Interviewer: The target is the XkdN-like protein: MADQVSIQDFIVKKENEKRELKFARFKSPFIVREITNDENEALQKSATKRVKNPKTGQLEPQVDQNLYVDLLLAKSVVQPDLQDAELQEAYGTMGDEAGTLRAMLKVSELNQITKTVTDFAGVTESVDSDVKAVKN

The starting binder is a nanobody, numbered sequentially along its chain: QWQLVESGGGLVQAGGSLRLSCTASGFTVSTANLGWYRQTAGNEREWVALILIVGFTFYADSVKGRFTISRDNAKNTVYLQMNSLKPEDTAVYYCTAYGLGGSGRWVEYWGQGTPVTVSS

Co-folded model of the target and the binder:
Amino acid sequence: MADQVSIQDFIVKKENEKRELKFARFKSPFIVREITNDENEALQKSATKRVKNPKTGQLEPQVDQNLYVDLLLAKSVVQPDLQDAELQEAYGTMGDEAGTLRAMLKVSELNQITKTVTDFAGVTESVDSDVKAVKN
Amino acid sequence: QWQLVESGGGLVQAGGSLRLSCTASGFTVSTANLGWYRQTAGNEREWVALILIVGFTFYADSVKGRFTISRDNAKNTVYLQMNSLKPEDTAVYYCTAYGLGGSGRWVEYWGQGTPVTVSS
């Protein structure tokens, strides 16, 4: 039998995806990028507090879900530069990248960015990953 | 119109397992943070598990290692696999979703709940 599986088959250069989103209200496309695993861990840590459970007295994680989504979406957008001072001033959101993004976009546009971000992570895949190898 | 419908609750002996399901309509589960809470009689709802939009999972300390949250985007469904059940896990379990509503605000949605009873 040919020895067809090599460890080299699993040594690949990891490239982060980018995707353009064209919205009719804007002359230039938005560019959204894939968040790295390290970046996502940092975002979730930034949005997570250790809160005392009033019944047990023990510290438990509590995720501020709105903050997490805001940070995730703002970090994913590489064009426009949400840190640009002229952009922030135009929308009245100085110092607030996520607030700038929310002020710029309609609900439908925010949903498209959110879907693009989840597509990068593969969370829109239909396959149950815990049974991939045995589901035949 | 957003709806969450839980199923899979019931009576089980201690040490047993149950798998709760929550099927969403009106939105795609991949664009929302999804979670489970539980409530015992006379108490406030207790957070159990959370799966964030990009797949990170979090668990209350009381269930860590025994419960697993997951989702199936094709079925638009989130699951809670509950193993090694204890009488203390007896509660009504609620599915939740945090997603972008029609107003552009992130809003929280709740199912009606599915009761779980763990007998000693």
């Amino acid at each position: 039998m040919a020895d067809q599986v090599s460890i080299q088959d699993f040594i690949v250069k990891k490239e982060n995806e980018k995707r353009e989103l064209k919205f009719a209200r804007f002359k230039s496309p938005f560019i959204v990028r894939e968040i790295t695993n390290d970046e996502n861990e940092a975002l979730q840590k930034s949005a997570t507090k250790r809160v005392k459970n009033p019944k047990t007295g023990q510290l438990e994680p509590q995720v501020d879900q709105n903050l997490y989504v805001d940070l995730l979406l703002a970090k994913s957008v590489v064009q426009p530069d949400l840190q640009d001072a002229e952009l922030q001033e135009a929308y009245g959101t100085m110092g607030d990248e996520a607030g700038t993004l929310r002020a710029m976009l309609k609900v439908s546009e925010l949903n498209q960015i959110t879907k693009t971000v989840t597509d990068f992570a593969g969370v829109t895949e239909s396959v149950d990953s815990d049974v991939k190898a045995v589901k035949n | 119109q957003w709806q969450l419908v839980e199923s899979g609750g019931g009576l089980v002996q201690a040490g047993g397992s149950l798998r709760l399901s929550c099927t969403a309509s009106g939105f795609t589960v991949s664009t929302a943070n999804l979670g489970w809470y539980r409530q015992t009689a006379g108490n406030e709802r207790e957070w159990v598990a959370l799966i964030l939009i990009v797949g990170f999972t979090f668990y209350a300390d009381s269930v860590k290692g025994r419960f697993t949250i997951s989702r199936d985007n094709a079925k638009n469904t989130v699951y809670l696999q509950m193993n090694s059940l204890k009488p203390e896990d007896t509660a009504v379990y609620y599915c939740t979703a945090y997603g972008l509503g029609g107003s552009g605000r992130w809003v929280e949605y709740w199912g009606q709940g599915t009761p779980v009873t763990v007998s000693s």

Designer: All structures and effects on binding here come from computational prediction, not laboratory measurement.

Interviewer: The first trial makes two changes in the binder's CDR2 loop, Leu52Phe and Ile53Leu. Leu52 rests against target Tyr68, and Ile53 against target Val69 and Thr118. Is the pair expected to increase affinity?

Designer: No, a decrease is expected. No reliable bound arrangement emerges, and this trial cannot separate the two changes.

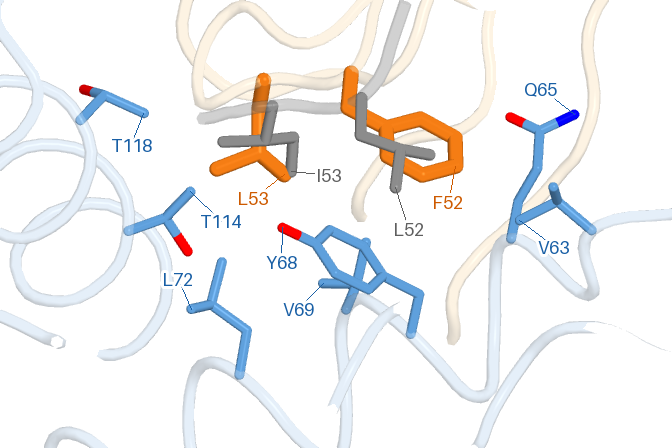
Leu52Phe and Ile53Leu near target Tyr68, Val69 and Thr118, with old side chains gray, new ones orange and target residues blue. In every panel, a dashed line is a polar contact in that particular model; the text follows the consensus of the predictions, so the two can differ.

Interviewer: Binder Phe56, also in CDR2, lies against target Asn40, Glu41 and Gln44. If Phe56Lys were the only difference, would binding remain the same?

Designer: No, it is predicted to decrease. Lysine could in principle pair with target Glu41, but the binder's placement is too uncertain to support that.

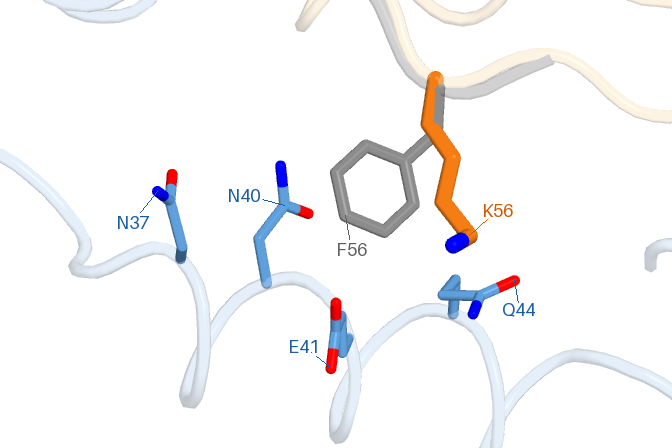
Phe56Lys overlaid on the earlier pose, near target Asn40, Glu41 and Gln44.

Interviewer: Where does Leu52Phe alone, enlarging the side chain that meets target Tyr68, stand relative to the running best?

Designer: Behind it in predicted binding, with no dependable pose. An aromatic ring may be too bulky for the space leucine occupies.

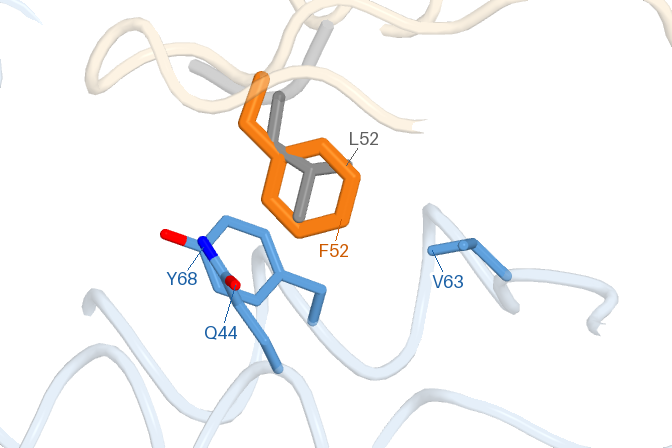
Leu52Phe beside target Gln44, Val63 and Tyr68.

Interviewer: Binder Val54 in CDR2 touches target Ala121. Would Val54Tyr make the nanobody bind any differently?

Designer: Yes, more weakly, according to the prediction. Its contacts are unresolved, but a large ring with a polar tip may fit this spot poorly.

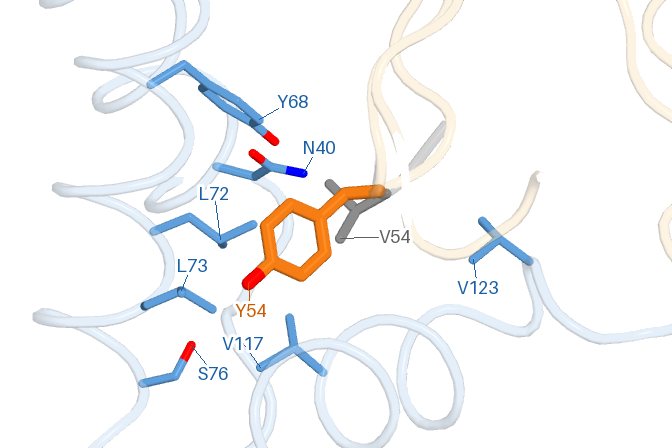
Val54Tyr overlaid on the earlier pose, among target Asn40, Leu72 and Val117.

Interviewer: In CDR1, binder Asn33 sits against target Gln65 and hydrogen-bonds to it. Would Asn33Leu hurt how the binder sticks?

Designer: Yes, it's predicted to hurt, and the pose becomes uncertain. Leucine is similar in size but cannot form that side-chain hydrogen bond, which probably matters.

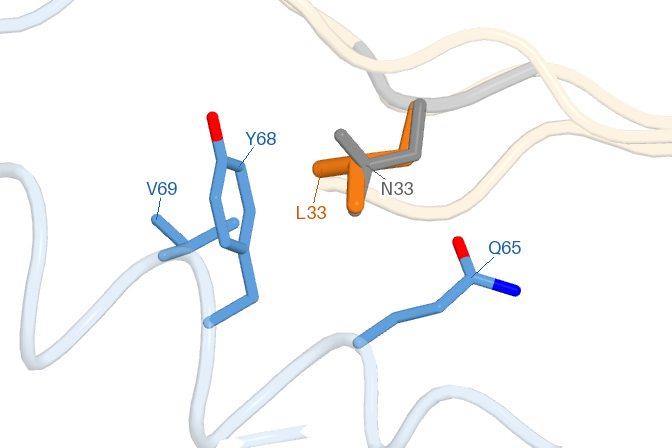
Asn33Leu overlaid on the earlier pose, near target Gln65, Tyr68 and Val69.

Interviewer: In CDR3, binder Tyr98 contacts target Gln65 and Asn66, while binder Glu108 has no consistent partner. Does Tyr98Phe with Glu108Gln reduce binding?

Designer: Yes, predicted binding falls, with no clear docking position. Losing a hydroxyl beside two amides could be responsible, but so could removing the negative charge.

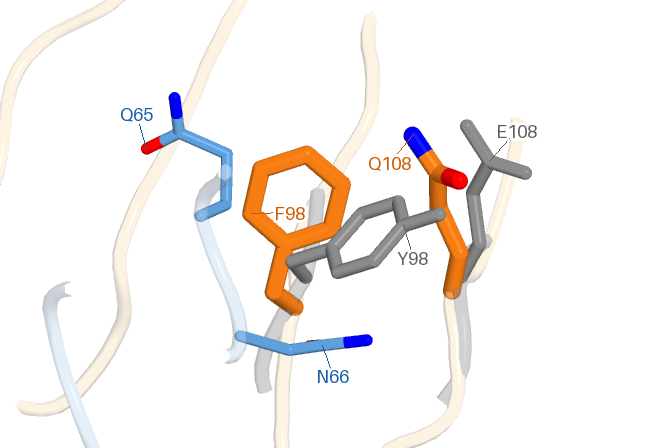
Tyr98Phe and Glu108Gln with target Gln65 and Asn66.

Interviewer: Is Ile53Ser, at the binder's contact with target Val69 and Thr118, expected to increase affinity?

Designer: No, a decrease is expected, and the binder cannot be placed reliably. Serine is probably too small and polar to cover those target methyl groups.

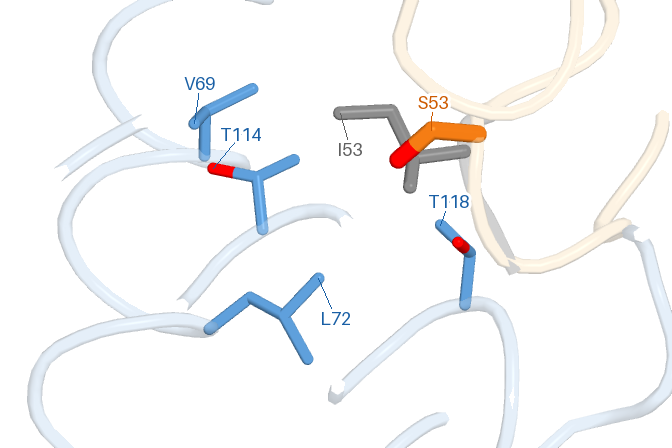
Ile53Ser overlaid on the earlier pose, near target Val69, Leu72 and Thr118.

Interviewer: If Ile53Asn were the only difference, at that same contact with target Val69 and Thr118, would binding hold?

Designer: No, it is predicted to drop, again without a settled pose. Asparagine is closer to isoleucine in size, which suggests this position needs nonpolar character as well as volume.

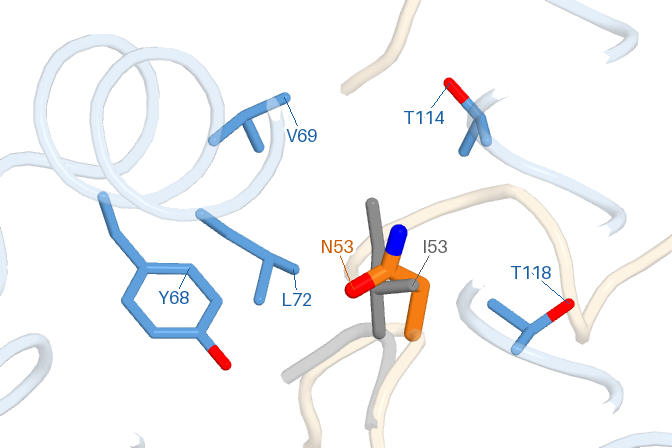
Ile53Asn overlaid on the earlier pose, near target Tyr68, Val69 and Thr118.

Interviewer: The running best is still the start, with Ile53 on target Val69 and Thr118, and Val54 on target Ala121. Where does Ile53Leu with Val54Leu stand?

Designer: Far ahead in predicted binding, so both changes carry forward. Binder Leu53 keeps target Val69 and Thr118 and adds Leu72 and Thr114. Binder Leu54 reaches target Ile35, Asn40, Leu72, Val117 and Thr118. Meanwhile, binder framework residue Asn43 loses its contact and hydrogen bond with target Lys55. Leucine branches farther from the backbone than either old residue, which may let the pair settle deeper into this largely hydrophobic patch. This trial alone cannot divide the credit.

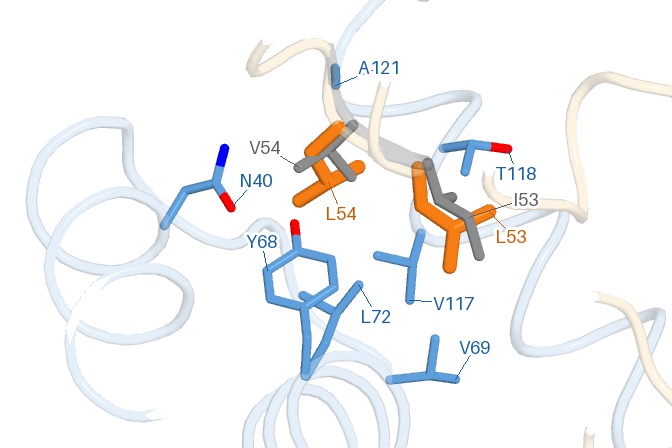
Ile53Leu and Val54Leu among target Asn40, Val69, Leu72, Val117 and Thr118.

Interviewer: Binder Phe56 now rests on target Asn40 and Gln44. Would Phe56Gly alter binding?

Designer: Yes, it is predicted to be much stronger, and Gly56 joins the running best. Glycine only grazes target Gln44, while binder Leu52 gains contact with that residue and binder Leu53 loses target Thr114. Removing the side chain may let the loop sit closer or bend more easily. The lysine tried on the starting design would offer neither advantage.

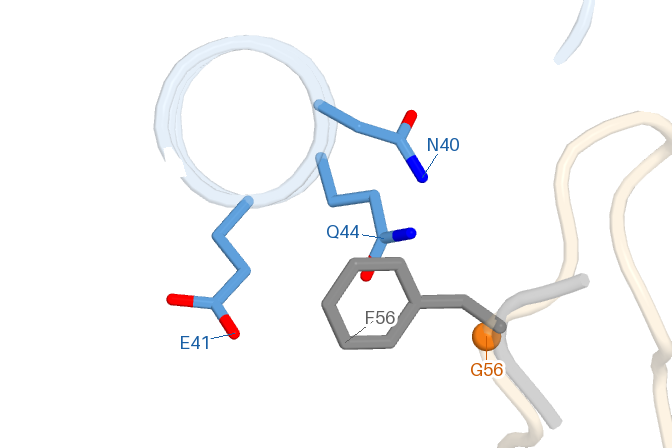
Phe56Gly beside target Asn40, Glu41 and Gln44.

Interviewer: Binder Leu54 now fills its patch and hydrogen-bonds to target Asn40 through the backbone. Binder Tyr98 touches target Gln65 and hydrogen-bonds to target Asn66. Would Leu54Val with Tyr98Leu hurt?

Designer: Yes, it's predicted to hurt badly, leaving no trustworthy pose. Shorter reach at 54 and the missing hydroxyl at 98 could both contribute.

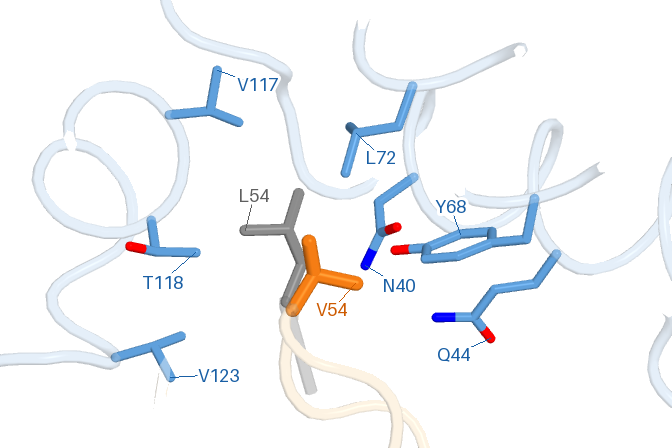
Leu54Val overlaid on the earlier pose, near target Asn40, Leu72 and Val117.

Interviewer: Binder Leu53 lies on target Leu72 and Thr118, and binder Tyr98 on target Gln65 and Asn66. Does Leu53Phe with Tyr98Leu reduce binding?

Designer: Yes, predicted binding falls sharply, and the binder shifts. Its Phe53 meets target Tyr68, Val69 and Leu72, while its Leu98 keeps only target Gln65. Binder Glu44 picks up target Lys55 and binder Trp47 picks up target Gln58, but binder Asn33 and Leu50 stop nestling against target Gln65, and Leu50 also leaves target Val63. The new framework contacts apparently cannot repay those losses. Either change could drive the shift.

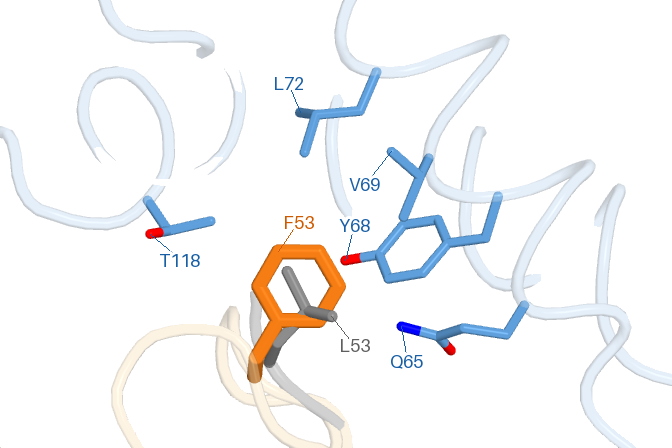
Leu53Phe near target Tyr68, Val69 and Leu72, with the old binder overlaid on the new pose.

Interviewer: Is Leu54Val alone expected to increase affinity? That leucine touches target Ile35, Asn40, Leu72, Val117 and Thr118.

Designer: No, a large decrease is expected, with no well-defined complex. This isolates Leu54 as important to the running best, probably because valine is too short to span the patch.

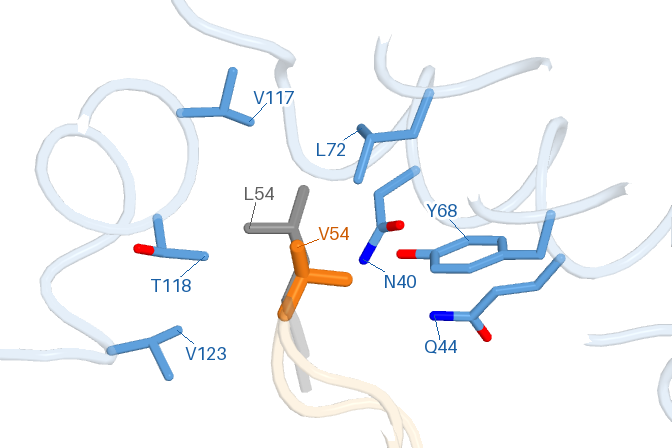
Leu54Val overlaid on the earlier pose, among target Leu72, Val117 and Thr118.

Interviewer: Binder Leu52 touches target Gln44 and Tyr68. With Leu52Pro as the only difference, would binding stay the same?

Designer: No, it is predicted to decrease greatly. Pro52 keeps only target Tyr68. Binder Thr31 loses target Thr114 and Lys115, and binder Asn33 loses its hydrogen bond to target Gln65. New contacts form from binder Ser30 to target Val123, and from binder Tyr37 and Trp47 to target Gln62. Proline's constrained backbone may reshape CDR2 and disturb how CDR1 sits.

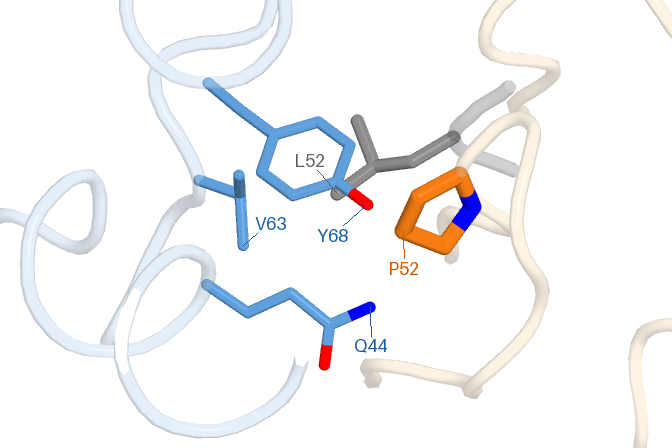
Leu52Pro beside target Gln44, Val63 and Tyr68.

Interviewer: Binder Gly55 makes a backbone hydrogen bond to target Gln44, and Leu100 in CDR3 leans on target Leu110 and Asn111. Where does Gly55Pro with Leu100Ser stand against the running best?

Designer: Far behind in predicted binding, with its placement unresolved. Proline restricts the backbone and lacks an amide hydrogen, while serine gives up hydrophobic surface. Either could explain the loss.

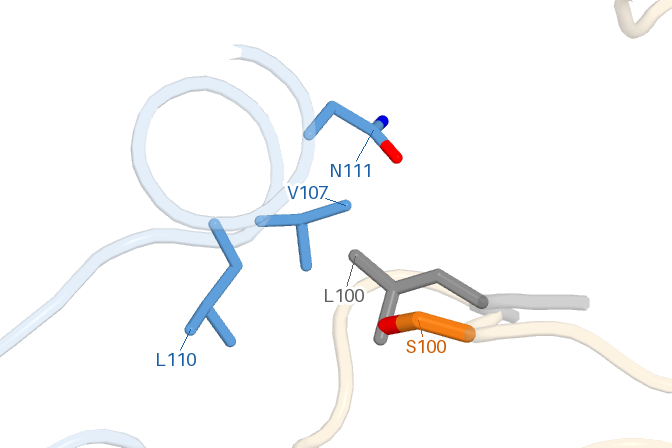
Leu100Ser overlaid on the earlier pose, near target Val107, Leu110 and Asn111.

Interviewer: Would Leu54Gly, removing the side chain that reaches target Ile35, Leu72 and Val117, make a difference?

Designer: Yes, binding is predicted to be much weaker, and no convincing pose appears. Unlike at binder position 56, glycine here probably leaves a hydrophobic hollow empty.

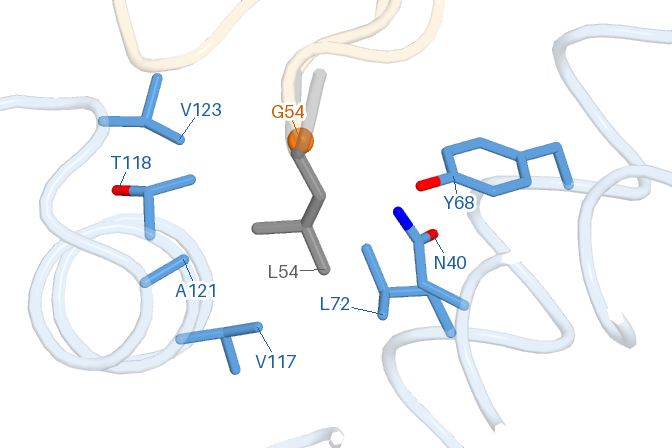
Leu54Gly overlaid on the earlier pose, near target Leu72, Val117 and Ala121.

Interviewer: Would Leu52Arg, where the binder meets target Gln44 and Tyr68, hurt how it sticks?

Designer: Yes, it's predicted to hurt severely. No contacts can be assigned reliably, but a long, charged side chain is probably hard to bury there. Together with phenylalanine and proline, it suggests a site closely matched to leucine.

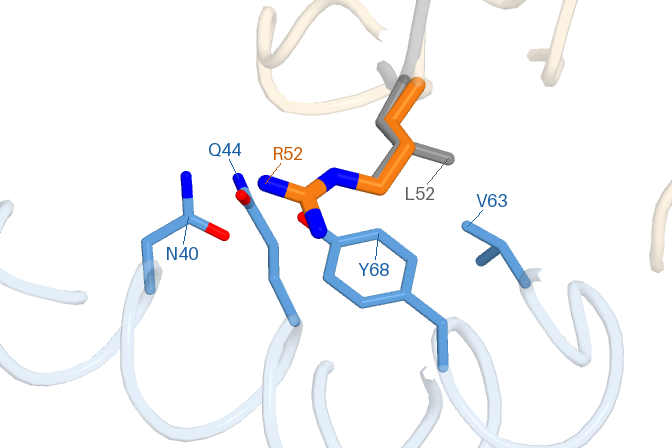
Leu52Arg overlaid on the earlier pose, near target Gln44, Val63 and Tyr68.

Interviewer: Binder Leu53 and Leu54 share target Leu72 and Thr118, with Leu54 also reaching target Ile35, Asn40 and Val117. Does Leu53Met with Leu54Thr reduce binding?

Designer: Yes, predicted binding drops steeply, and the arrangement is uncertain. Threonine is shaped like valine and more polar, so it may underfill the patch, though methionine's share is unknown.

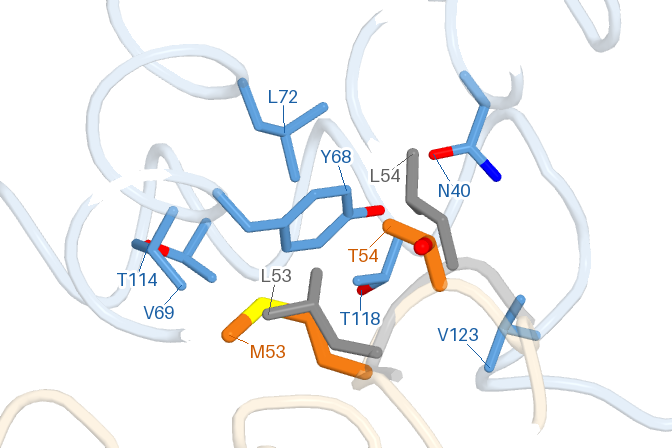
Leu53Met and Leu54Thr overlaid on the earlier pose, near target Asn40, Leu72 and Thr118.

Interviewer: Which design is best overall?

Designer: The one carrying Ile53Leu, Val54Leu and Phe56Gly, with a confidently modelled interface and far better predicted binding than the start: QWQLVESGGGLVQAGGSLRLSCTASGFTVSTANLGWYRQTAGNEREWVALILLLGGTFYADSVKGRFTISRDNAKNTVYLQMNSLKPEDTAVYYCTAYGLGGSGRWVEYWGQGTPVTVSS

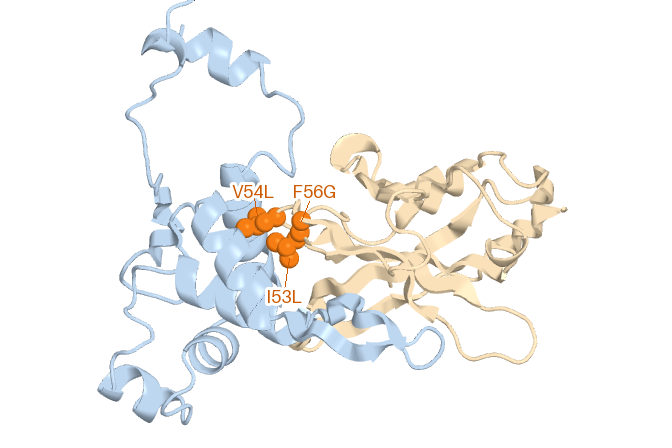
The whole final complex, with the target pale blue, the binder pale orange and side chains that differ from the start as orange spheres.

Interviewer: What does this target want from a binder?

Designer: The predictions favor three leucines followed by two glycines in CDR2, set against a mostly helical surface. Binder Leu52 meets target Gln44 and Tyr68, Leu53 covers target Leu72 and Thr118, and Leu54 reaches the hydrophobic patch around target Ile35, Leu72 and Val117. Binder Gly55 offers a backbone hydrogen bond, and position 56 does best without a side chain among those tried.

Around that core, they favor polar partners for target Gln65 and Asn66, supplied by binder Asn33 and Tyr98, and a nonpolar binder Leu100 against target Leu110, although positions 98 and 100 are only changed in pairs. Binder Trp47, Leu50 and Phe58 cover target Pro61 and Val63, but no trial probes them.

The predictions argue against small polar residues at binder position 53, shorter side chains or tyrosine at 54, rings or a positive charge at 52, bulk at 56, and giving up the hydrogen bond at 33.